# Minibinder edits against a TIGR02444 family protein

The target was a TIGR02444 family protein from Gammaproteobacteria.

Target sequence: MISLTDYALELYQQPEVQGCCLSLQDEYGIDVPYALFLCWYGACVGDLPEALGSKTLAHSQSLSQQVIRPLRAARRWMKEGWQAQPELRERIKAAELKAELALLKELESMAAPWIEQPTASGSQQSIRNNLCGYGGLFAPAIPDARWQVLLSSAPQLPASV

Starting binder sequence: METELERLARRAREAARAGDEEALRRVWSDAMDSDPVNALGIFEIARGAALALDDPDAERKARIVLRVFEDYIDQ

The two are predicted to dock like this:
């Protein structure tokens, strides 16, 4: 089974996917690593169980709020506000990326008990269910159509119908 | 009209095919200004471009892409 990191790399090598995720992040405040996890789980395992979803969402929100977004805010402000420290800013960018990579690995680890017993292959419908369920948690809810680029671009295994 | 991310992807392929470490570092830095996860996508594009070269240096250039990315992350 493909790792979450390798799946994310394959999905994100598509610039239209990069643009879609950036737009959703800026407009609705999604956490991109979590959206990638939802695609991967849907593609490889299926519909996200409630217990796993609650646990992984809480973990992703905590790290995003306490680590990733503060680093992003610092990085973005320093671009204009502290131009005398370009090397420090590069280190902050690197730290932000490392935190996102660590989150991906932790989300995969949290899913491990469910993926040890794959009973059915994933599906496009499960990817849709997982993303739309996440979008429904926002206020206002993210329109289902906003996920279409991710849905049409997400790698899938050959389906067993 | 080419988007910012598509332009980054083109720059990444060109730098990877040339084995140009300084250009790769600039591409990583610019990709990170949009979103750190985009840098992962740009890295994979660059690595794929190097591996796709029809020349004996393809694997060496792919190793350059990886090393420069790892150095950027570990700074």
């Amino acid at each position: 089974m493909i790792s979450l990191t390798d799946y994310a790399l394959e999905l994100y090598q598509q610039p239209e996917v990069q643009g879609c995720c950036l737009s959703l992040q800026d407009e609705y405040g999604i956490d991109v690593p979590y959206a990638l996890f939802l695609c991967w789980y849907g593609a490889c395992v299926g519909d996200l169980p409630e217990a796993l979803g609650s646990k992984t969402l809480a973990h992703s929100q905590s790290l995003s709020q306490q680590v990733i977004r503060p680093l992003r805010a610092a990085r973005r402000w320093m671009k204009e506000g502290w131009q005398a420290q370009p090397e420090l800013r590069e280190r902050i960018k690197a730290a932000e990326l490392k935190a996102e990579l660590a989150l991906l690995k932790e989300l995969e680890s949290m899913a491990a008990p469910w993926i040890e017993q794959p009973t059915a292959s994933g599906s496009q419908q499960s990817i849709r269910n997982n993303l739309c369920g996440y979008g429904g948690l926002f206020a206002p809810a993210i329109p289902d159509a906003r996920w279409q680029v991710l849905l049409s671009s997400a790698p899938q295994l050959p389906a067993s119908v | 009209m080419e988007t910012e991310l598509e332009r980054l992807a083109r720059r990444a392929r060109e730098a990877a095919r040339a084995g140009d470490e300084e250009a790769l570092r600039r591409v990583w830095s610019d990709a990170m200004d949009s979103d750190p996860v985009n840098a992962l996508g740009i890295f994979e594009i660059a690595r794929g471009a190097a591996l796709a070269l029809d020349d004996p240096d393809a694997e060496r250039k792919a190793r350059i892409v990886l090393r420069v990315f790892e150095d950027y992350i570990d700074q």

All structures and outcomes described here were computed, and none was measured in an experiment.

## Trial 1: E6R

E6R, in the binder's first helix, came out far ahead of the starting design in the prediction. E6 had rested against target P15, whereas R6 made no lasting contact. Elsewhere, binder L5 reached P15, binder S34 gained a backbone hydrogen bond to target R75, and binder D35 formed a salt bridge with target R72. Removing the negative charge may have favored this arrangement, but the contacts at position 6 did not explain the gain. The edit was kept.

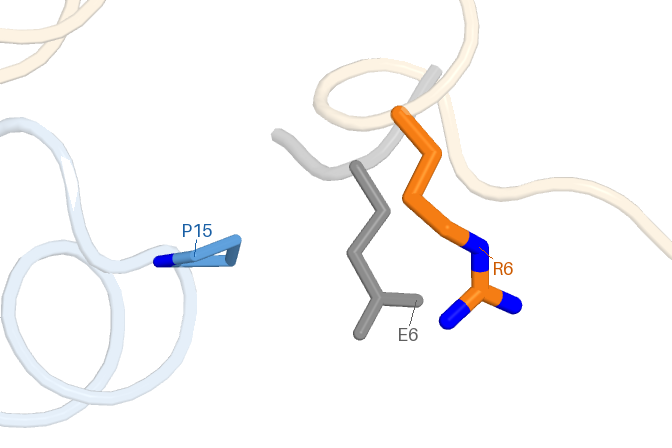
E6R and target P15, with the old side chain in gray, the new one in orange and target residues in blue. These views use one predicted model apiece and draw its polar contacts as dashes; the text goes by what most predictions agree on, which may be fewer bonds.

## Trial 2: F43A

With F43A in helix 3, the binder underperformed the best design so far by a wide margin in silico. The phenylalanine had lain against target L9, a hydrophobic contact that alanine was probably too short to maintain. Binder D35 also lost its bonds to target Q25 and R72. F43 was retained.

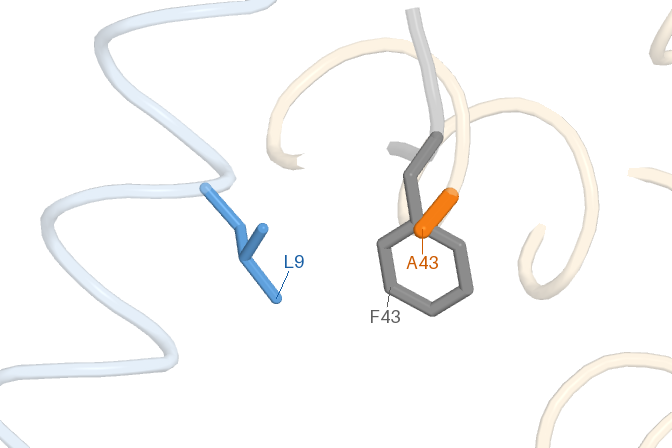
F43A with target L9.

## Trial 3: D33N, D74H and Q75M

Together, D33N, D74H and Q75M fell far behind in the prediction, and no reliable complex was obtained. Binder D33, in helix 2, had formed salt bridges with target R89 and K93, as had D74, in helix 4, with target K98. The terminal Q75 had hydrogen-bonded to the backbone of target E90. Losing acidic partners for these basic residues was a plausible cause, although the edits could not be separated. All were discarded.

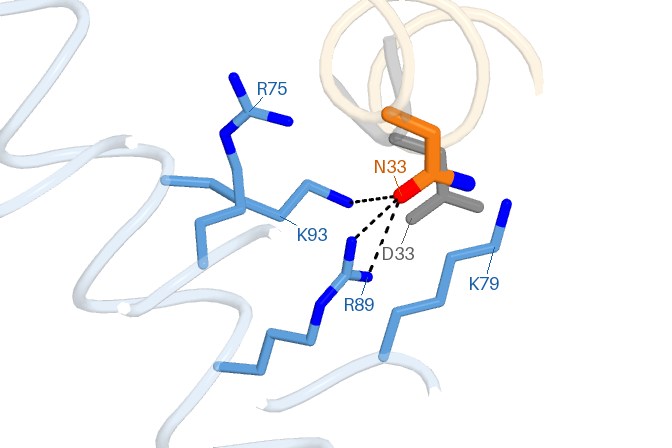
D33N with target R75, K79, R89 and K93.

## Trial 4: V37M

V37M, in helix 3, underperformed in silico. Valine had fitted among target Y12, Q18, L22 and V32. Methionine kept Y12 and V32 and reached E100, but gave up Q18 and L22, while the backbone bond from binder S34 to target R75 disappeared. This largely hydrophobic site appeared to suit a compact, branched side chain better than a long, flexible one, and V37 stayed.

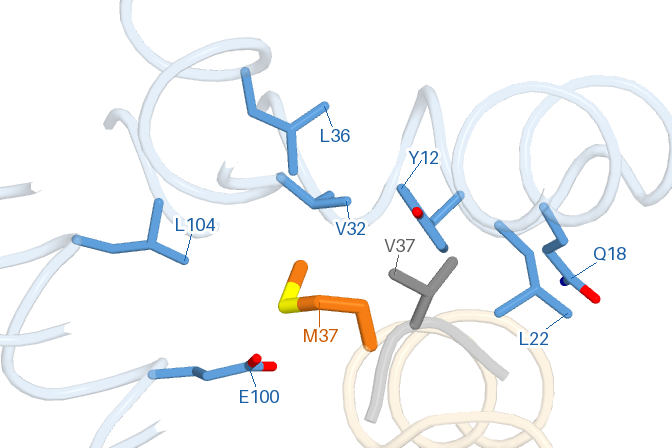
V37M with target Y12, Q18, L22, V32, E100 and neighboring residues.

## Trial 5: I45M and F69M

The prediction put I45M with F69M far behind the best design so far. Binder I45, in helix 3, had touched target Q13, and F69, in helix 4, had covered target L97. The variant could not be placed on the target with confidence. Flexible methionines may have supported these surfaces less well, but either edit could have been responsible. Neither was kept.

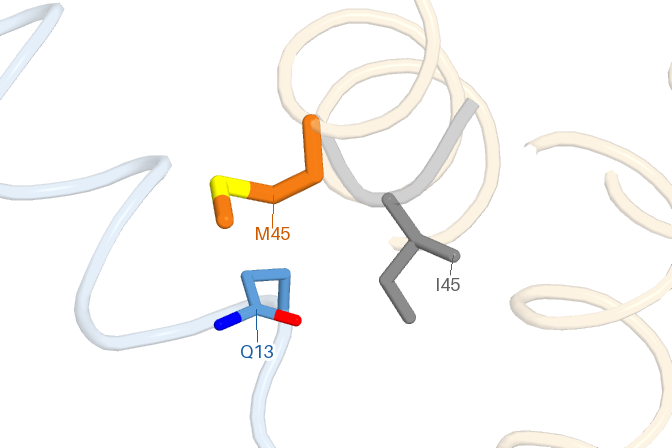
I45M with target Q13.

## Trial 6: S29D

S29D, in helix 2, underperformed heavily in silico and yielded no trustworthy binding pose. The serine had hydrogen-bonded to target E90 and K93. A small hydroxyl group can both donate and accept hydrogen bonds, whereas aspartate cannot normally donate and would probably repel E90. The edit was dropped.

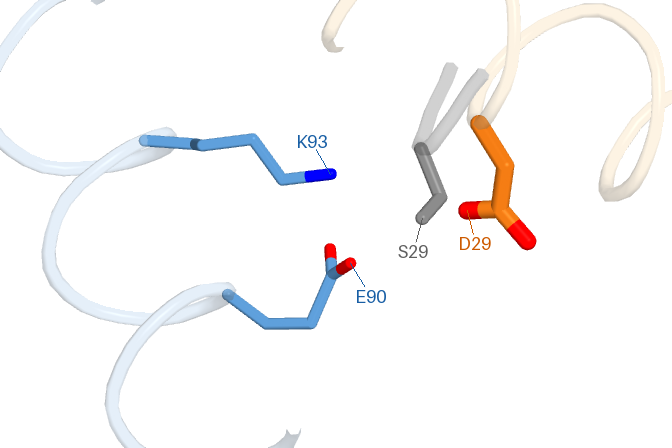
S29D with target E90 and K93.

## Trial 7: L5F and L40I

L5F in helix 1, combined with L40I in helix 3, came out ahead in the prediction. F5 kept the leucine's contacts with target P15 and Q18 and extended to Q13. I40 left target L9 but remained against Y12, L97 and L101. Binder V37 gained a backbone hydrogen bond to target Q18, and binder I73 settled against target K98 and L101. The broad aromatic ring may have covered its patch more fully, although neither edit was tested alone. Both were carried forward.

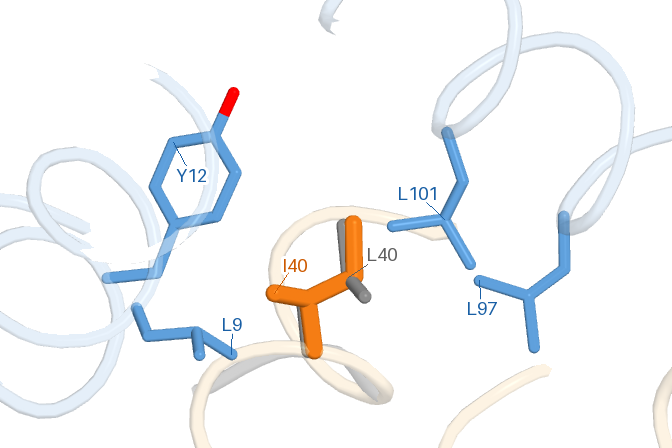
L40I with target L9, Y12, L97 and L101.

## Trial 8: N38D and I73V

The variant carrying N38D and I73V finished far behind in the prediction. In helix 3, N38 had hydrogen-bonded to target Q18, and D38 bonded to Y12 instead. In helix 4, the shorter V73 kept target L97 and K98 but no longer reached L101. Binder F5 also slipped off target P15. The new charge, the reduced hydrophobic coverage or both may have contributed, and the pair was set aside.

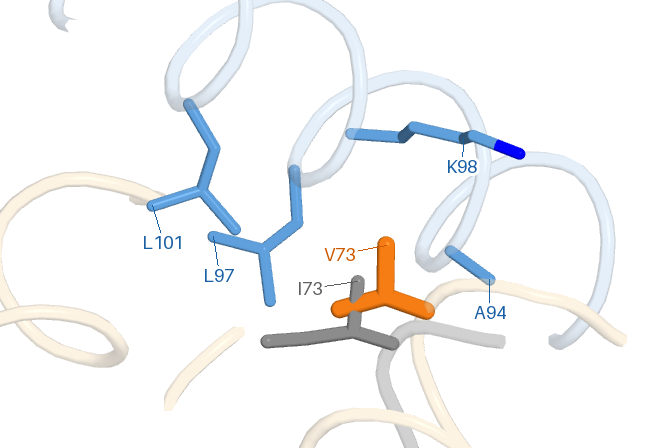
I73V with target A94, L97, K98 and L101.

## Trial 9: D35R and E44T

A large shortfall in silico followed D35R and E44T. Binder D35, in the loop between helices 2 and 3, had touched target L22, hydrogen-bonded to Q25 and paired with R72, despite lying near the acidic E96 and E100. R35 exchanged these contacts for a salt bridge with target D26, close to the like-charged R76. T44, in helix 3, kept target Q13 but lost L9. The new salt bridge apparently did not offset the combined losses, and neither edit was kept.

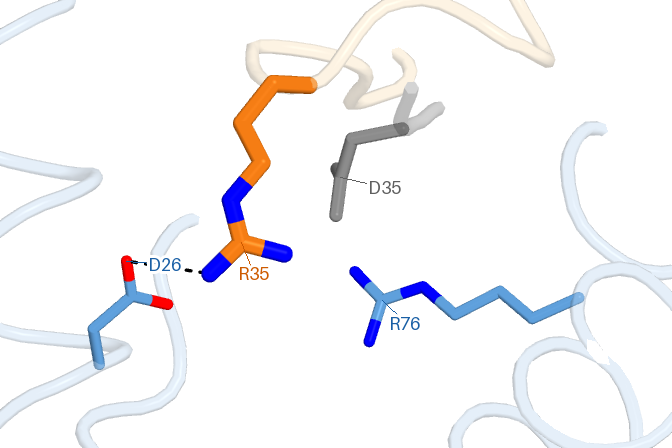
D35R with target D26 and R76, with the old binder superimposed on the new pose.

## Trial 10: E44W, I45V and Q75N

E44W, I45V and Q75N together underperformed severely in silico, leaving no dependable model of the complex. Binder E44 had lain against target L9 and Q13, I45 against Q13, and Q75 against E90 and A94. Tryptophan may have crowded the interface, while the other edits shortened contacting side chains. The cause remained unresolved, and the best design so far was unchanged.

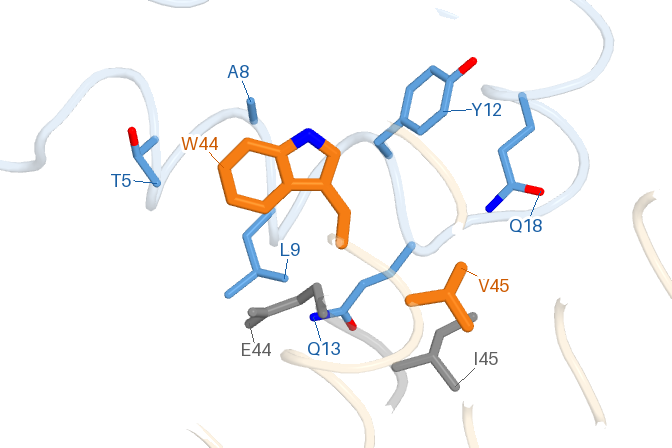
E44W and I45V with target T5, A8, L9, Y12, Q13 and Q18.

## Trial 11: F5M

On its own, F5M came out far behind in the prediction. Phenylalanine had spanned target Q13, P15 and Q18, but methionine touched only Q13. Binder V37 also lost its backbone bond to target Q18 and its contact with L22. Hydrophobicity alone therefore seemed insufficient at position 5, where a flat, rigid ring may have steadied the neighboring contacts. F5 was retained.

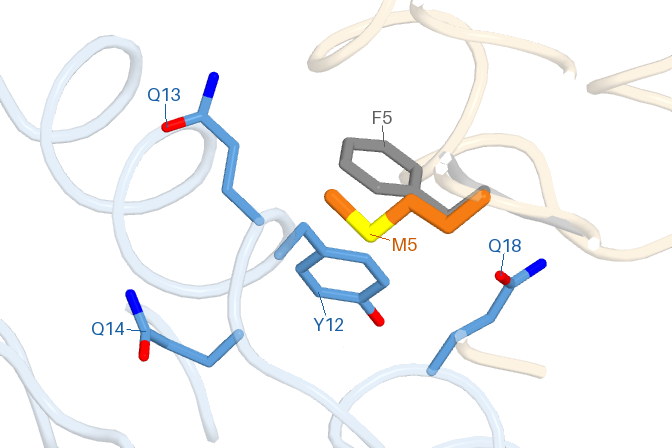
F5M with target Y12, Q13, Q14 and Q18, with the old binder superimposed on the new pose.

## Trial 12: F5L and M32I

Pairing F5L with M32I left the binder far behind in the prediction. L5 kept target Q13 and Q18 but lost P15. In helix 2, I32 still touched target K93 and L97, but lacked the methionine's contact with E96 and its backbone hydrogen bond to R75. Binder S34 and D35 lost their bonds to target R75 and R72, respectively. Isoleucine's branching may have disturbed the end of this helix, although its effect was not isolated from F5L. Both edits were discarded.

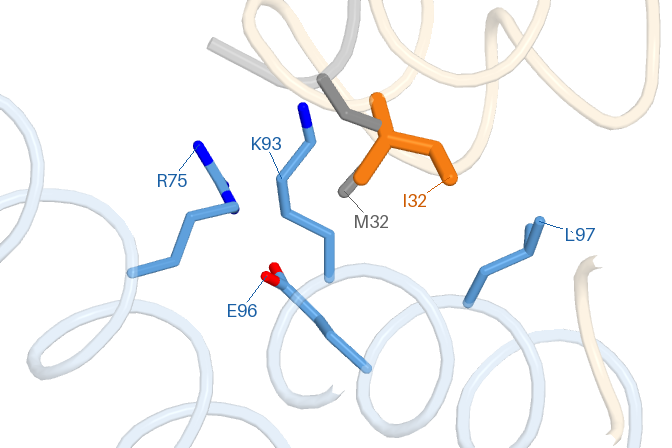
M32I with target R75, K93, E96 and L97.

## Trial 13: F5Y and F43Q

The combination of F5Y and F43Q underperformed substantially in silico. Y5 kept target P15 and Q18 and hydrogen-bonded to the backbone of Y12, but left Q13. The polar Q43 only grazed target L9. Reduced coverage of L9 would agree with the F43A result, so the loss could not be assigned to the tyrosine. Neither edit was carried forward.

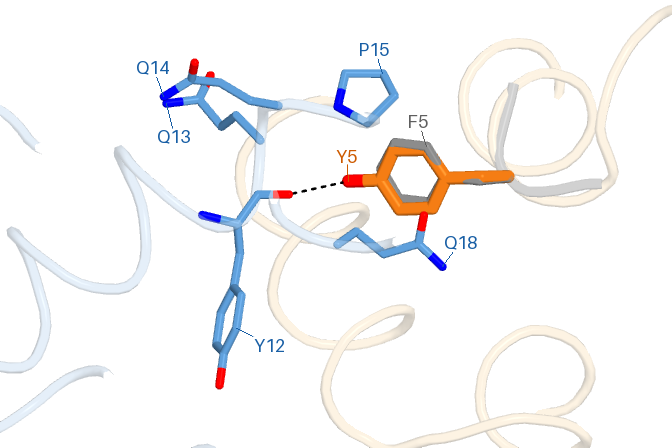
F5Y with target Y12, Q13, Q14, P15 and Q18.

## Trial 14: R6V, I42T and E44S

With R6V, I42T and E44S, the binder outperformed the best design so far in silico. R6 had by then come to rest on target P15, and V6 preserved that contact. Position 42, in helix 3, made no stable target contact before or after. Where E44 had simply lain against target L9 and Q13, S44 stayed against L9 and hydrogen-bonded to its backbone and to Q13. These bonds offered the most direct explanation, but the serine's contribution was not isolated. All three edits were kept.

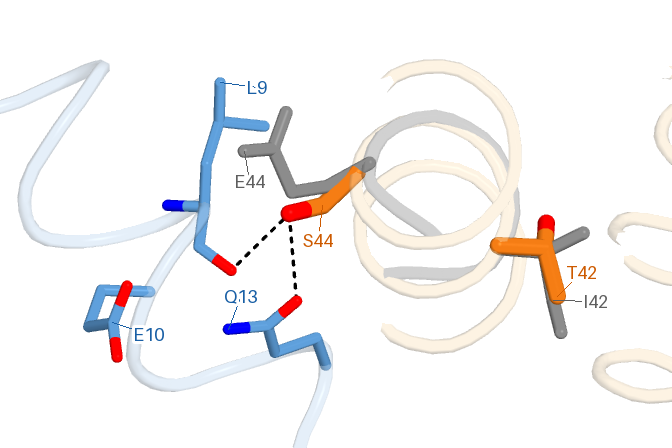
E44S and I42T with target L9, E10 and Q13.

## Trial 15: F5L, S29H and I45H

The prediction placed F5L, S29H and I45H together far behind, with no credible bound arrangement. The edits removed the ring covering target Q13, P15 and Q18, the serine bonded to target E90 and K93, and the isoleucine against Q13. Earlier single edits had shown positions 5 and 29 to be sensitive, but individual effects could not be distinguished here. None was kept.

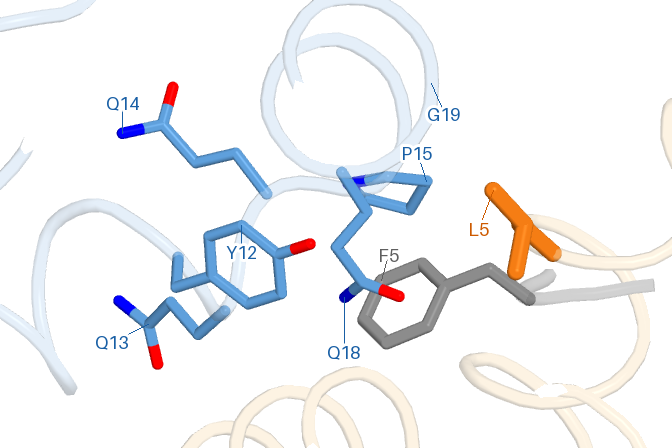
F5L with target Y12, Q13, Q14, P15, Q18 and G19.

## Trial 16: S44Y

S44Y underperformed by a large margin in silico. Tyrosine still touched target L9 but lost the serine's hydrogen bonds to the L9 backbone and Q13. The backbone bond from binder V37 to target Q18 also disappeared. The site appeared to need a hydroxyl close to the binder's backbone, rather than at the tip of a bulky ring. S44 stayed.

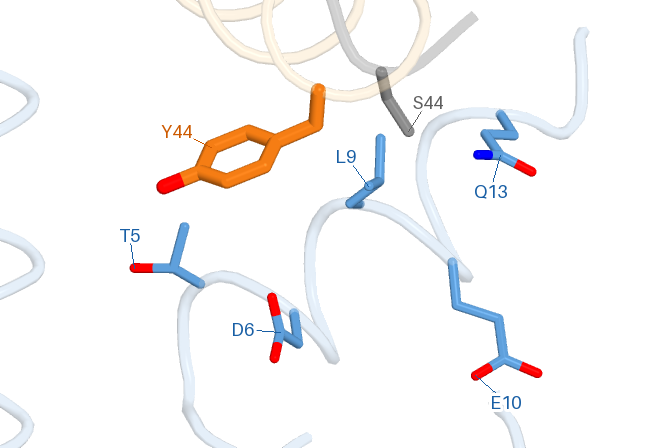
S44Y with target T5, D6, L9, E10 and Q13.

## The resulting design

The best design overall came from trial 14 and differed from the start by L5F, E6V, L40I, I42T and E44S. It came out far ahead of the starting design in the prediction, with a confidently modelled interface.

Final binder sequence: METEFVRLARRAREAARAGDEEALRRVWSDAMDSDPVNAIGTFSIARGAALALDDPDAERKARIVLRVFEDYIDQ

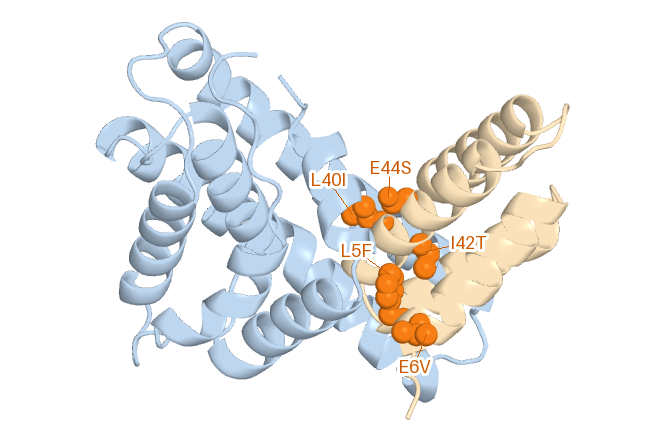
The whole final complex, with the target in pale blue, the binder in pale orange and side chains that differ from the start as orange spheres.

## What the predictions favored

The predictions favored well-fitted hydrophobic side chains: binder F5 across target Q13, P15 and Q18, F43 on target L9, and compact V37 among target Y12, Q18, L22 and V32. Single edits supported each of these. Binder M32, P36, I40, F69 and I73 covered the target surface around L97, although their individual importance was not established.

Small hydroxyl side chains were favored at binder position 29, facing target E90 and K93, and at position 44, facing target Q13 and the L9 backbone. Serine suited both, whereas threonine at 44 appeared only in an unsuccessful pair. The best design also kept acidic residues opposite the target's basic ones: binder D33 with R89 and K93, D35 with R72, and D74 with K98. Evidence for these charges came only from combined edits.

The predictions argued against methionine at binder positions 5 and 37, aspartate at 29, alanine at 43 and tyrosine at 44. Less directly, they discouraged removing the paired acidic residues or disturbing the backbone hydrogen bonds to target R75 and Q18, which were repeatedly lost in poorer variants.